Client: A proline sits in a loop just past a helix of my target, a DUF503 domain-containing protein from Spirochaetota. What should an antibody Fv offer that site?

Target: MFIIIGYVKFFIEEASSLKDRRNIVKSVLRSLKNRFNISLVEWEDGEDFHYGKIGISAICNGRSSVNSLKEKIINFIDSYYPGRICDYSFQIEDIGDFDR

Starting Fv: VH: EVQLQESGPSLVKPSQTLSLTCSVTGDFEDDDAWSWIRKFPGNKLEYMGYIRFDDITFYHPSLKSRISITRDTSKNQYYLQLNSVTTEDTATYYCARNGQNYWGQGTSVTVSS VL: DIVLTQSPATLSVTPGDSVSLSCRASQSKNIFIHWYQQKSHESPRLLIKYTTLLISGIPSRFSGSGSGTDFTLSINSVETEDFGMYFCQQTGHYPFTFGGGTKLEIK

In silico complex, binder last:
């Protein structure tokens, strides 16, 4: 059983204020939550309103499932904001077998 | 898996409208974005534009006055329309699932009298 | 428009060599670089997106690096299947633009 923890940062060229950025990022979070069984937070990191950042975590049954989920999340954000992901990082932890 | 196939005329006369269709088959997502890219003679690539799942489009500014990208979700088809073509529009045209390795084979279009 | 300058135009190598292909942007702010391969009679193939993100199914001998105006695609130990054209693309600014390409050919 694996856990994935990470973030994605993307450029929001149409944002014109911190409030505008927050509203746009919240819309992306709602769409991700509707699409994927994952935990999400808005990561308010800095005052540049053209950059949105989201934190992500999930539990998966296998390492291939973790890599697939990571790719799907990236591809989903890329479908919403094509070519605008400027940074991301994911950490994968093997949390072992819980049936001991 | 996703497969894409471009179709349309291989020859178009100057001042006419170029119309291309991208037919998509296989397992794809409702919320993907779909792009049109062209390759000119001499290996120059141009990103023409995309359509998002919610019909929001982006067009290359030099094409904005004459390009249209649309879709028909009931047919799984994506359309490129380029008005008032000139010989400079002679290229191989590709459709692609944006940001992923799903491309059509490309269709060669010559604009000539 | 952002101009991407790729160098060299042609790179002749022997299989087993390690190579670096250069892409230089006309400005440094908000530049997001992607790398494509195109072999003869094939569609383009995305290798790297967002400067360093290796695409699923692409061999690990490919890697991307760079910042500012200078970006590099590296191929560690070139294989015969790697010969072809390589293009960089930026998506930091509209319109999205491609470099002129580098031809990787057998020596």
């Amino acid at each position: 059983m694996f856990i994935i923890i990470g973030y994605v940062k993307f450029f929001i060229e149409e944002a014109s204020s911190l409030k505008d950025r927050r509203n746009i990022v919240k819309s992306v979070l709602r769409s991700l939550k509707n699409r994927f069984n994952i935990s999400l937070v808005e990561w308010e990191d800095g005052e540049d309103f053209h950059y949105g950042k989201i934190g992500i975590s999930a539990i998966c049954n296998g390492r291939s499932s973790v890599n697939s989920l990571k790719e799907k999340i990236i591809n989903f954000i890329d479908s919403y904001y094509p070519g605008r992901i400027c940074d991301y990082s994911f950490q994968i932890e093997d949390i072992g077998d819980f049936d001991r | 898996e996703v497969q894409l196939q471009e179709s349309g005329p291989s020859l178009v006369k100057p001042s006419q409208t170029l119309s291309l269709t991208c037919s998509v088959t296989g397992d794809f997502e409702d919320d993907d974005a779909w792009s049109w890219i062209r390759k000119f003679p001499g290996n120059k690539l141009e990103y023409m534009g995309y359509i998002r799942f919610d019909d929001i489009t982006f067009y290359h500014p030099s094409l904005k006055s004459r390009i249209s990208i649309t879709r028909d979700t009931s047919k799984n088809q994506y359309y490129l329309q380029l008005n008032s073509v000139t010989t400079e529009d002679t290229a191989t045209y590709y459709c692609a699932r944006n940001g992923q390795n799903y491309w059509g084979q490309g269709t060669s279009v010559t604009v000539s009298s | 428009d952002i101009v991407l300058t790729q160098s060299p135009a042609t790179l002749s190598v022997t299989p087993g060599d390690s190579v670096s292909l250069s892409c230089r942007a006309s400005q440094s702010k908000n530049i997001f670089i992607h790398w494509y391969q195109q072999k003869s009679h094939e569609s383009p193939r995305l290798l790297i997106k967002y400067t360093t993100l290796l695409i699923s199914g692409i061999p690990s001998r490919f890697s991307g690096s760079g910042s500012g105006t200078d970006f590099t695609l590296s191929i560690n130990s070139v294989e015969t299947e790697d010969f072809g054209m390589y293009f960089c693309q930026q998506t930091g600014h509209y319109p999205f633009t491609f470099g002129g390409g580098t031809k990787l050919e057998i020596k």

Consultant: Every structure and binding effect here is computed, not measured. HC and LC mark the binder's heavy and light chain residues, numbered sequentially along each chain; unprefixed residues are the target's. The proline, P82, lies against HC Y50. The parent is always the best design so far.

Client: What's the predicted effect of HC R52Y with LC T91H?

Consultant: Strongly negative. In the parent, HC R52 hydrogen-bonds to the Y80 backbone and LC T91 to the G83 backbone. The mutant cannot be placed reliably. Rings may fit poorly there, but either edit could be responsible.

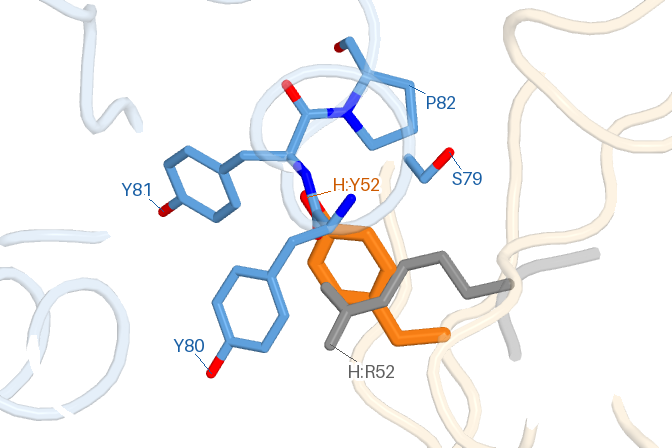
HC R52Y beside target S79 to P82, with the old side chain gray, the new one orange and target residues blue. These views use one predicted model apiece and draw its polar contacts as dashes; some don't hold up in repeat predictions, and the text doesn't count them.

Client: Is HC A33N with LC F96M worth pursuing?

Consultant: Not for binding, which is predicted to stay about level. HC N33 trades contact with S79 for P82 and a bond to the D78 backbone. LC M96, like the phenylalanine, only grazes the loop. The parent stays.

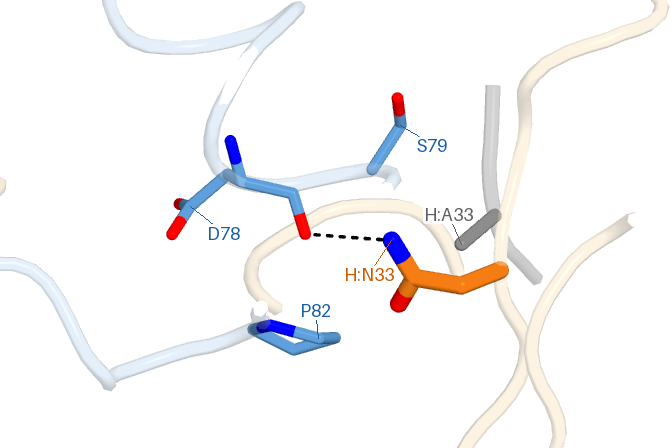
HC A33N with target D78, S79 and P82.

Client: Do HC R52W, HC F53L and LC Y94V make a better or worse binder?

Consultant: A far worse one, by prediction. The original HC pair holds Y80, while LC Y94 rests against E13 and R84. With no dependable pose for the mutant, the contacts cannot apportion blame.

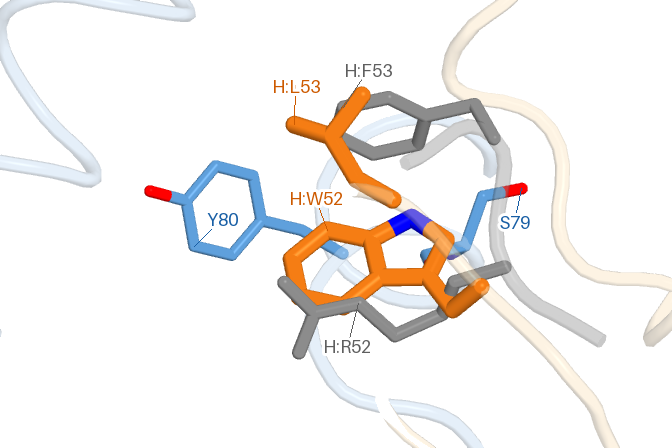
HC R52W and HC F53L with target S79 and Y80.

Client: How would LC L53E with LC G92A fare?

Consultant: Likely far worse than the parent, with no trustworthy modelled pose. LC L53 lies against I74 and Y88, a greasy patch that may disfavor a charge. Alanine might also disturb the backbone bond from LC G92 to R84.

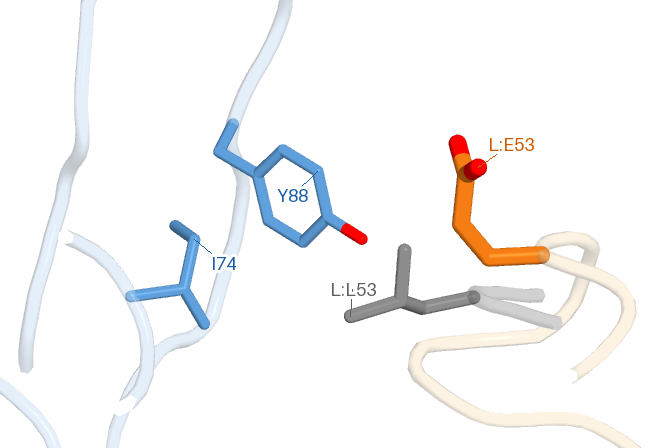
LC L53E with target I74 and Y88.

Client: Is binding gained or reduced with HC D31I and LC Y94F?

Consultant: Neither; predicted binding is about unchanged, so the parent stays. HC I31 keeps F76 but gives up a salt bridge to R35. LC F94 loses E13 and only brushes R84. New hydrogen bonds from LC T52 to Y88 and LC S56 to E71 may compensate.

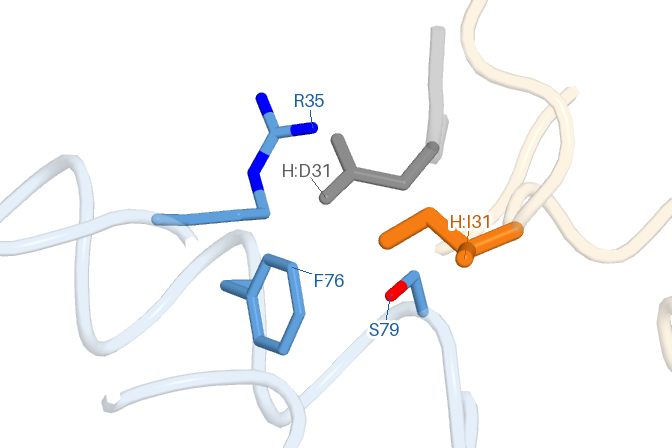
HC D31I with target R35, F76 and S79.

Client: Do HC D31N, LC F32Q and LC F96W improve recognition?

Consultant: Yes, predicted recognition improves, and this becomes the parent. LC Q32 gives up the ring's contacts with F11 and R84 but bonds to the C86 backbone. LC W96 settles against P82 and G83, perhaps filling space that phenylalanine leaves open. HC N31 exchanges R35 and F76 for S79. No edit can take sole credit.

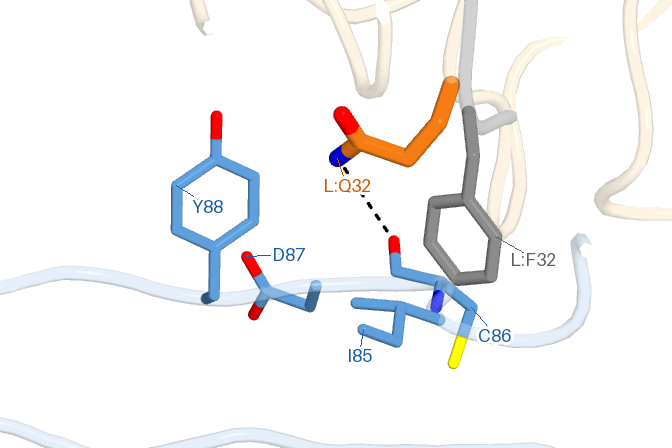
LC F32Q with target I85 to Y88, the old binder overlaid on the new pose.

Client: What's the expected effect of HC F53I, LC T52W and LC L53F?

Consultant: Negative. HC I53 keeps Y80 but loses S79, LC W52 forfeits threonine's bond to Y88, and LC F53 moves from I74 to Y88. The pose shifts, possibly from the added bulk, and the bonds from LC N30 to Y51 and LC Y50 to G83 disappear.

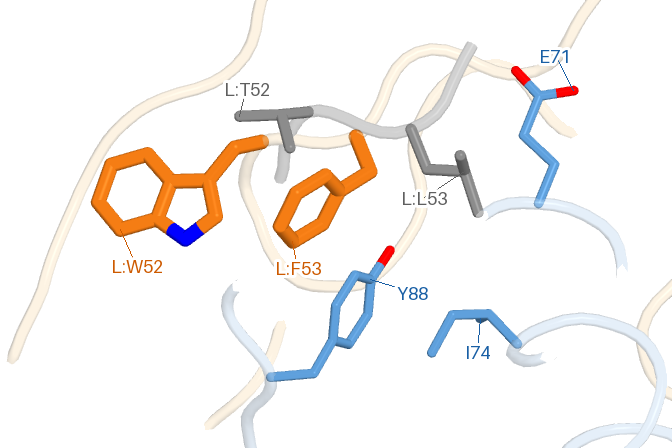
LC L53F and LC T52W with target E71, I74 and Y88.

Client: Is the mutant with LC L53M and LC T91H worth pursuing?

Consultant: No, it is predicted to bind worse. LC M53 still meets I74, but LC H91 loses the G83 backbone bond and merely skims I85. LC N30 also lets go of Y51 and C86. I suspect the histidine, though it never appears alone.

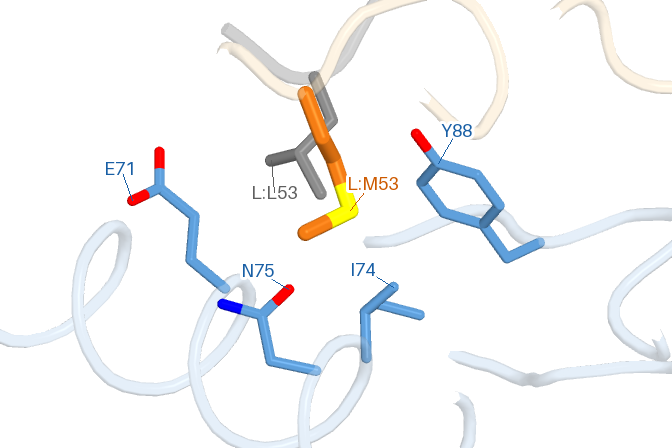
LC L53M with target E71, I74, N75 and Y88.

Client: Would HC N31I with HC R52K make a better or worse binder?

Consultant: A better one in the predictions, and both edits carry forward. Where asparagine touches S79, HC I31 nestles against F76 and Y80 and bonds to S79 through its backbone. Those aromatic rings plausibly suit a nonpolar neighbor. HC K52 preserves arginine's Y80 backbone bond and P82 contact.

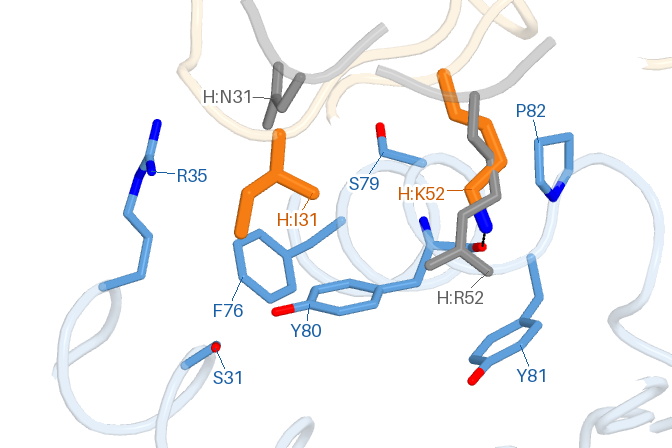
HC R52K and HC N31I with target F76, S79, Y80 and P82.

Client: Were the binder to carry LC Y50H and LC G92N, how would it fare?

Consultant: It is expected to trail the parent. LC H50 retains D78, I85 and Y88 but lacks tyrosine's I74 contact and bonds to the G83 and R84 backbones, probably because it is shorter. LC N92 bonds to the I85 backbone instead of R84, and LC T91 loses its G83 bond.

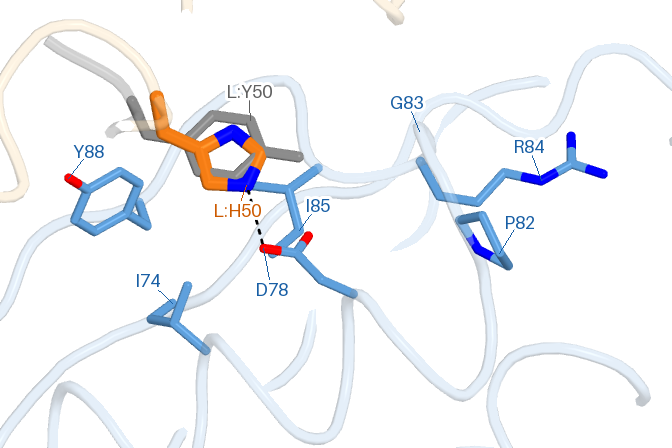
LC Y50H with target I74, D78, G83, R84, I85 and Y88.

Client: Is binding gained or reduced with HC I31L and LC T91L?

Consultant: Reduced, as modelled. HC L31 keeps F76 but loses Y80 and the S79 bond, so shape may matter alongside greasiness. LC L91 still touches G83 but has no hydroxyl to bond with it. LC W96 also slips from P82 toward R84.

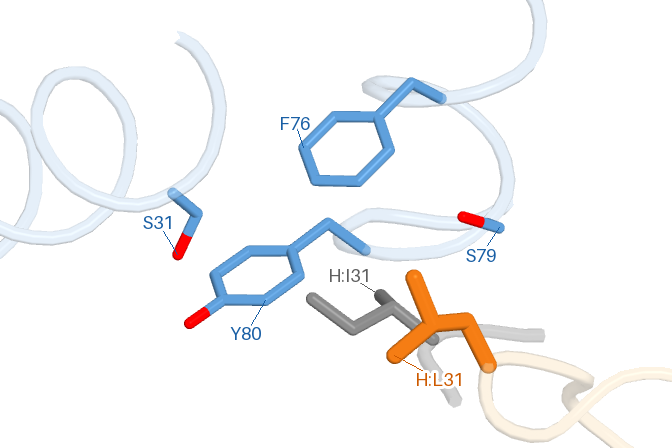
HC I31L with target F76, S79 and Y80.

Client: Do LC T52I and LC G92I improve recognition?

Consultant: No, predicted recognition worsens. LC I52 cannot make threonine's hydrogen bond to Y88. LC I92 keeps the backbone bond to R84 and adds contact with R84 and C86, apparently too little to offset that loss and looser contact elsewhere with K70, Y80 and P82.

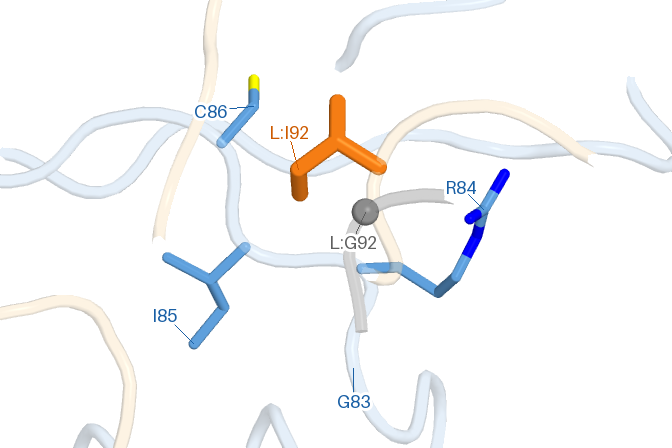
LC G92I with target G83 to C86.

Client: What's the computed effect of HC F53A with LC S56N?

Consultant: Negative. HC A53 seems too short to reach Y80 as phenylalanine does, and LC N56 loses serine's backbone bond to E71. The bond from HC I31 to S79 goes too.

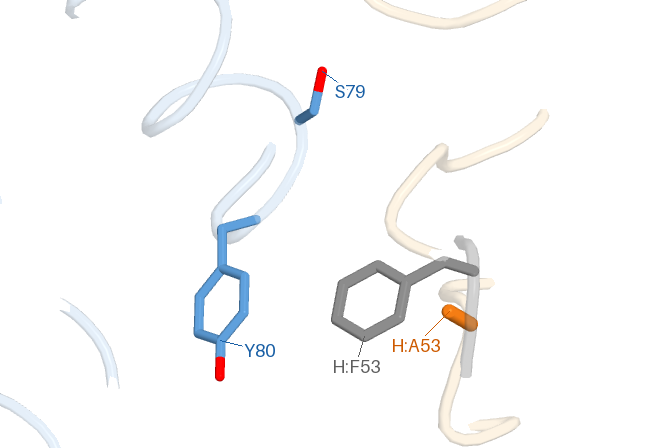
HC F53A with target S79 and Y80.

Client: Is HC Y50I with LC L54R worth pursuing?

Consultant: Not for predicted binding; it's comparable, and the parent stays. HC I50 meets P82 as tyrosine does, suggesting that a ring is optional there. LC position 54 hardly reaches E71 with either side chain.

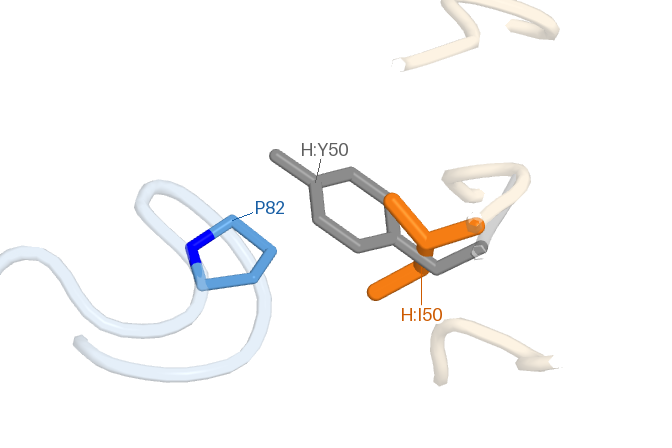
HC Y50I with target P82.

Client: Do HC A33V and LC I31V make a better or worse binder?

Consultant: A better one, as computed, and the new parent. HC A33 only grazes P82, whereas valine's extra methyl groups let it sit against S79 and P82. LC position 31 makes no lasting target contact either way, though an indirect effect is possible. Elsewhere, LC S56 gains a bond to E71 and HC I31 loses Y80.

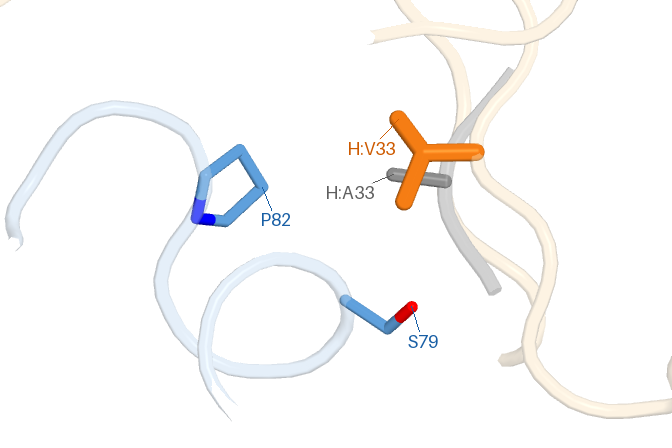
HC A33V with target S79 and P82.

Client: How would HC K52F, LC N30I and LC Y50L fare?

Consultant: They are predicted to fall far below the parent, with no reliable pose. Each removes a hydrogen-bonding side chain: HC K52 serves Y80, LC N30 serves Y51, and LC Y50 serves D78, G83 and R84. Nonpolar replacements presumably leave those partners unsatisfied.

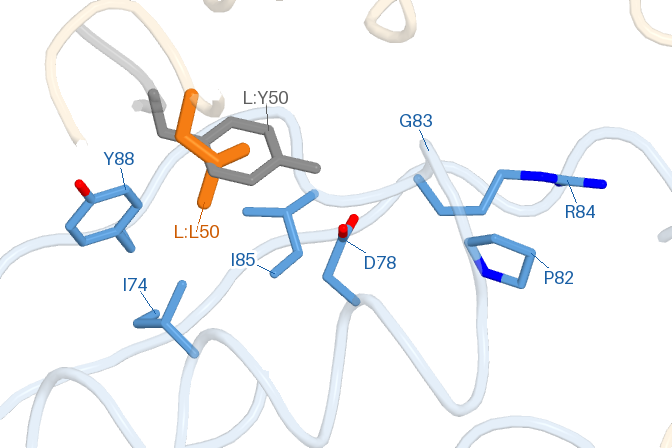
LC Y50L with target I74, D78, G83, R84, I85 and Y88.

Client: Which design is best overall?

Consultant: The one carrying HC D31I, HC A33V, HC R52K, LC I31V, LC F32Q and LC F96W. It is predicted to be far better than the start, with a confidently modelled interface.

Final Fv: VH: EVQLQESGPSLVKPSQTLSLTCSVTGDFEDIDVWSWIRKFPGNKLEYMGYIKFDDITFYHPSLKSRISITRDTSKNQYYLQLNSVTTEDTATYYCARNGQNYWGQGTSVTVSS VL: DIVLTQSPATLSVTPGDSVSLSCRASQSKNVQIHWYQQKSHESPRLLIKYTTLLISGIPSRFSGSGSGTDFTLSINSVETEDFGMYFCQQTGHYPWTFGGGTKLEIK

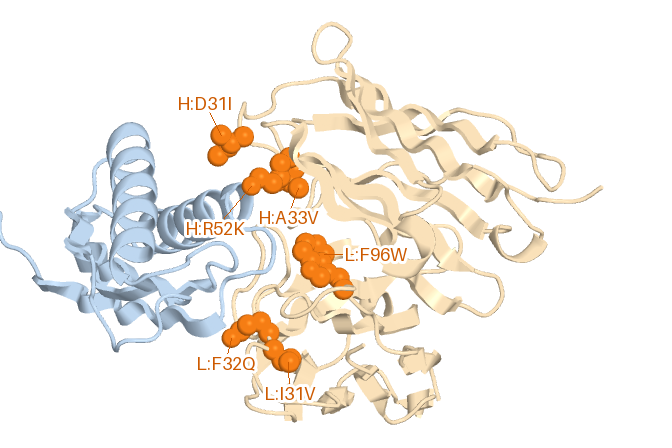
The final complex, with the target pale blue, the binder pale orange and side chains that differ from the start as orange spheres.

Client: So what does this target want?

Consultant: The predictions favor hydrogen bonds to the exposed backbone from Y80 to C86, surrounded by snug nonpolar contact. Since the edits come in groups, each preference is an inference.

The backbone bonds come from lysine or arginine at HC 52, threonine at LC 91, glutamine at LC 32 and tyrosine at LC 50, which also spans I74, D78 and Y88. Around P82, the predictions favor valine at HC 33 and tryptophan at LC 96, while HC 50 accepts tyrosine or isoleucine. Isoleucine at HC 31 suits F76, phenylalanine at HC 53 suits Y80, and leucine at LC 53 suits I74.

At the rim, keep the polar partners: HC E29 and HC D30 for R35, LC K49 for D78, LC N30 for Y51, LC T52 for Y88 and LC S56 for E71. The predictions argue against aromatic rings at HC 52, bulkier residues at LC 52 or LC 91, a negative charge at LC 53, and replacing LC Y50 or LC G92.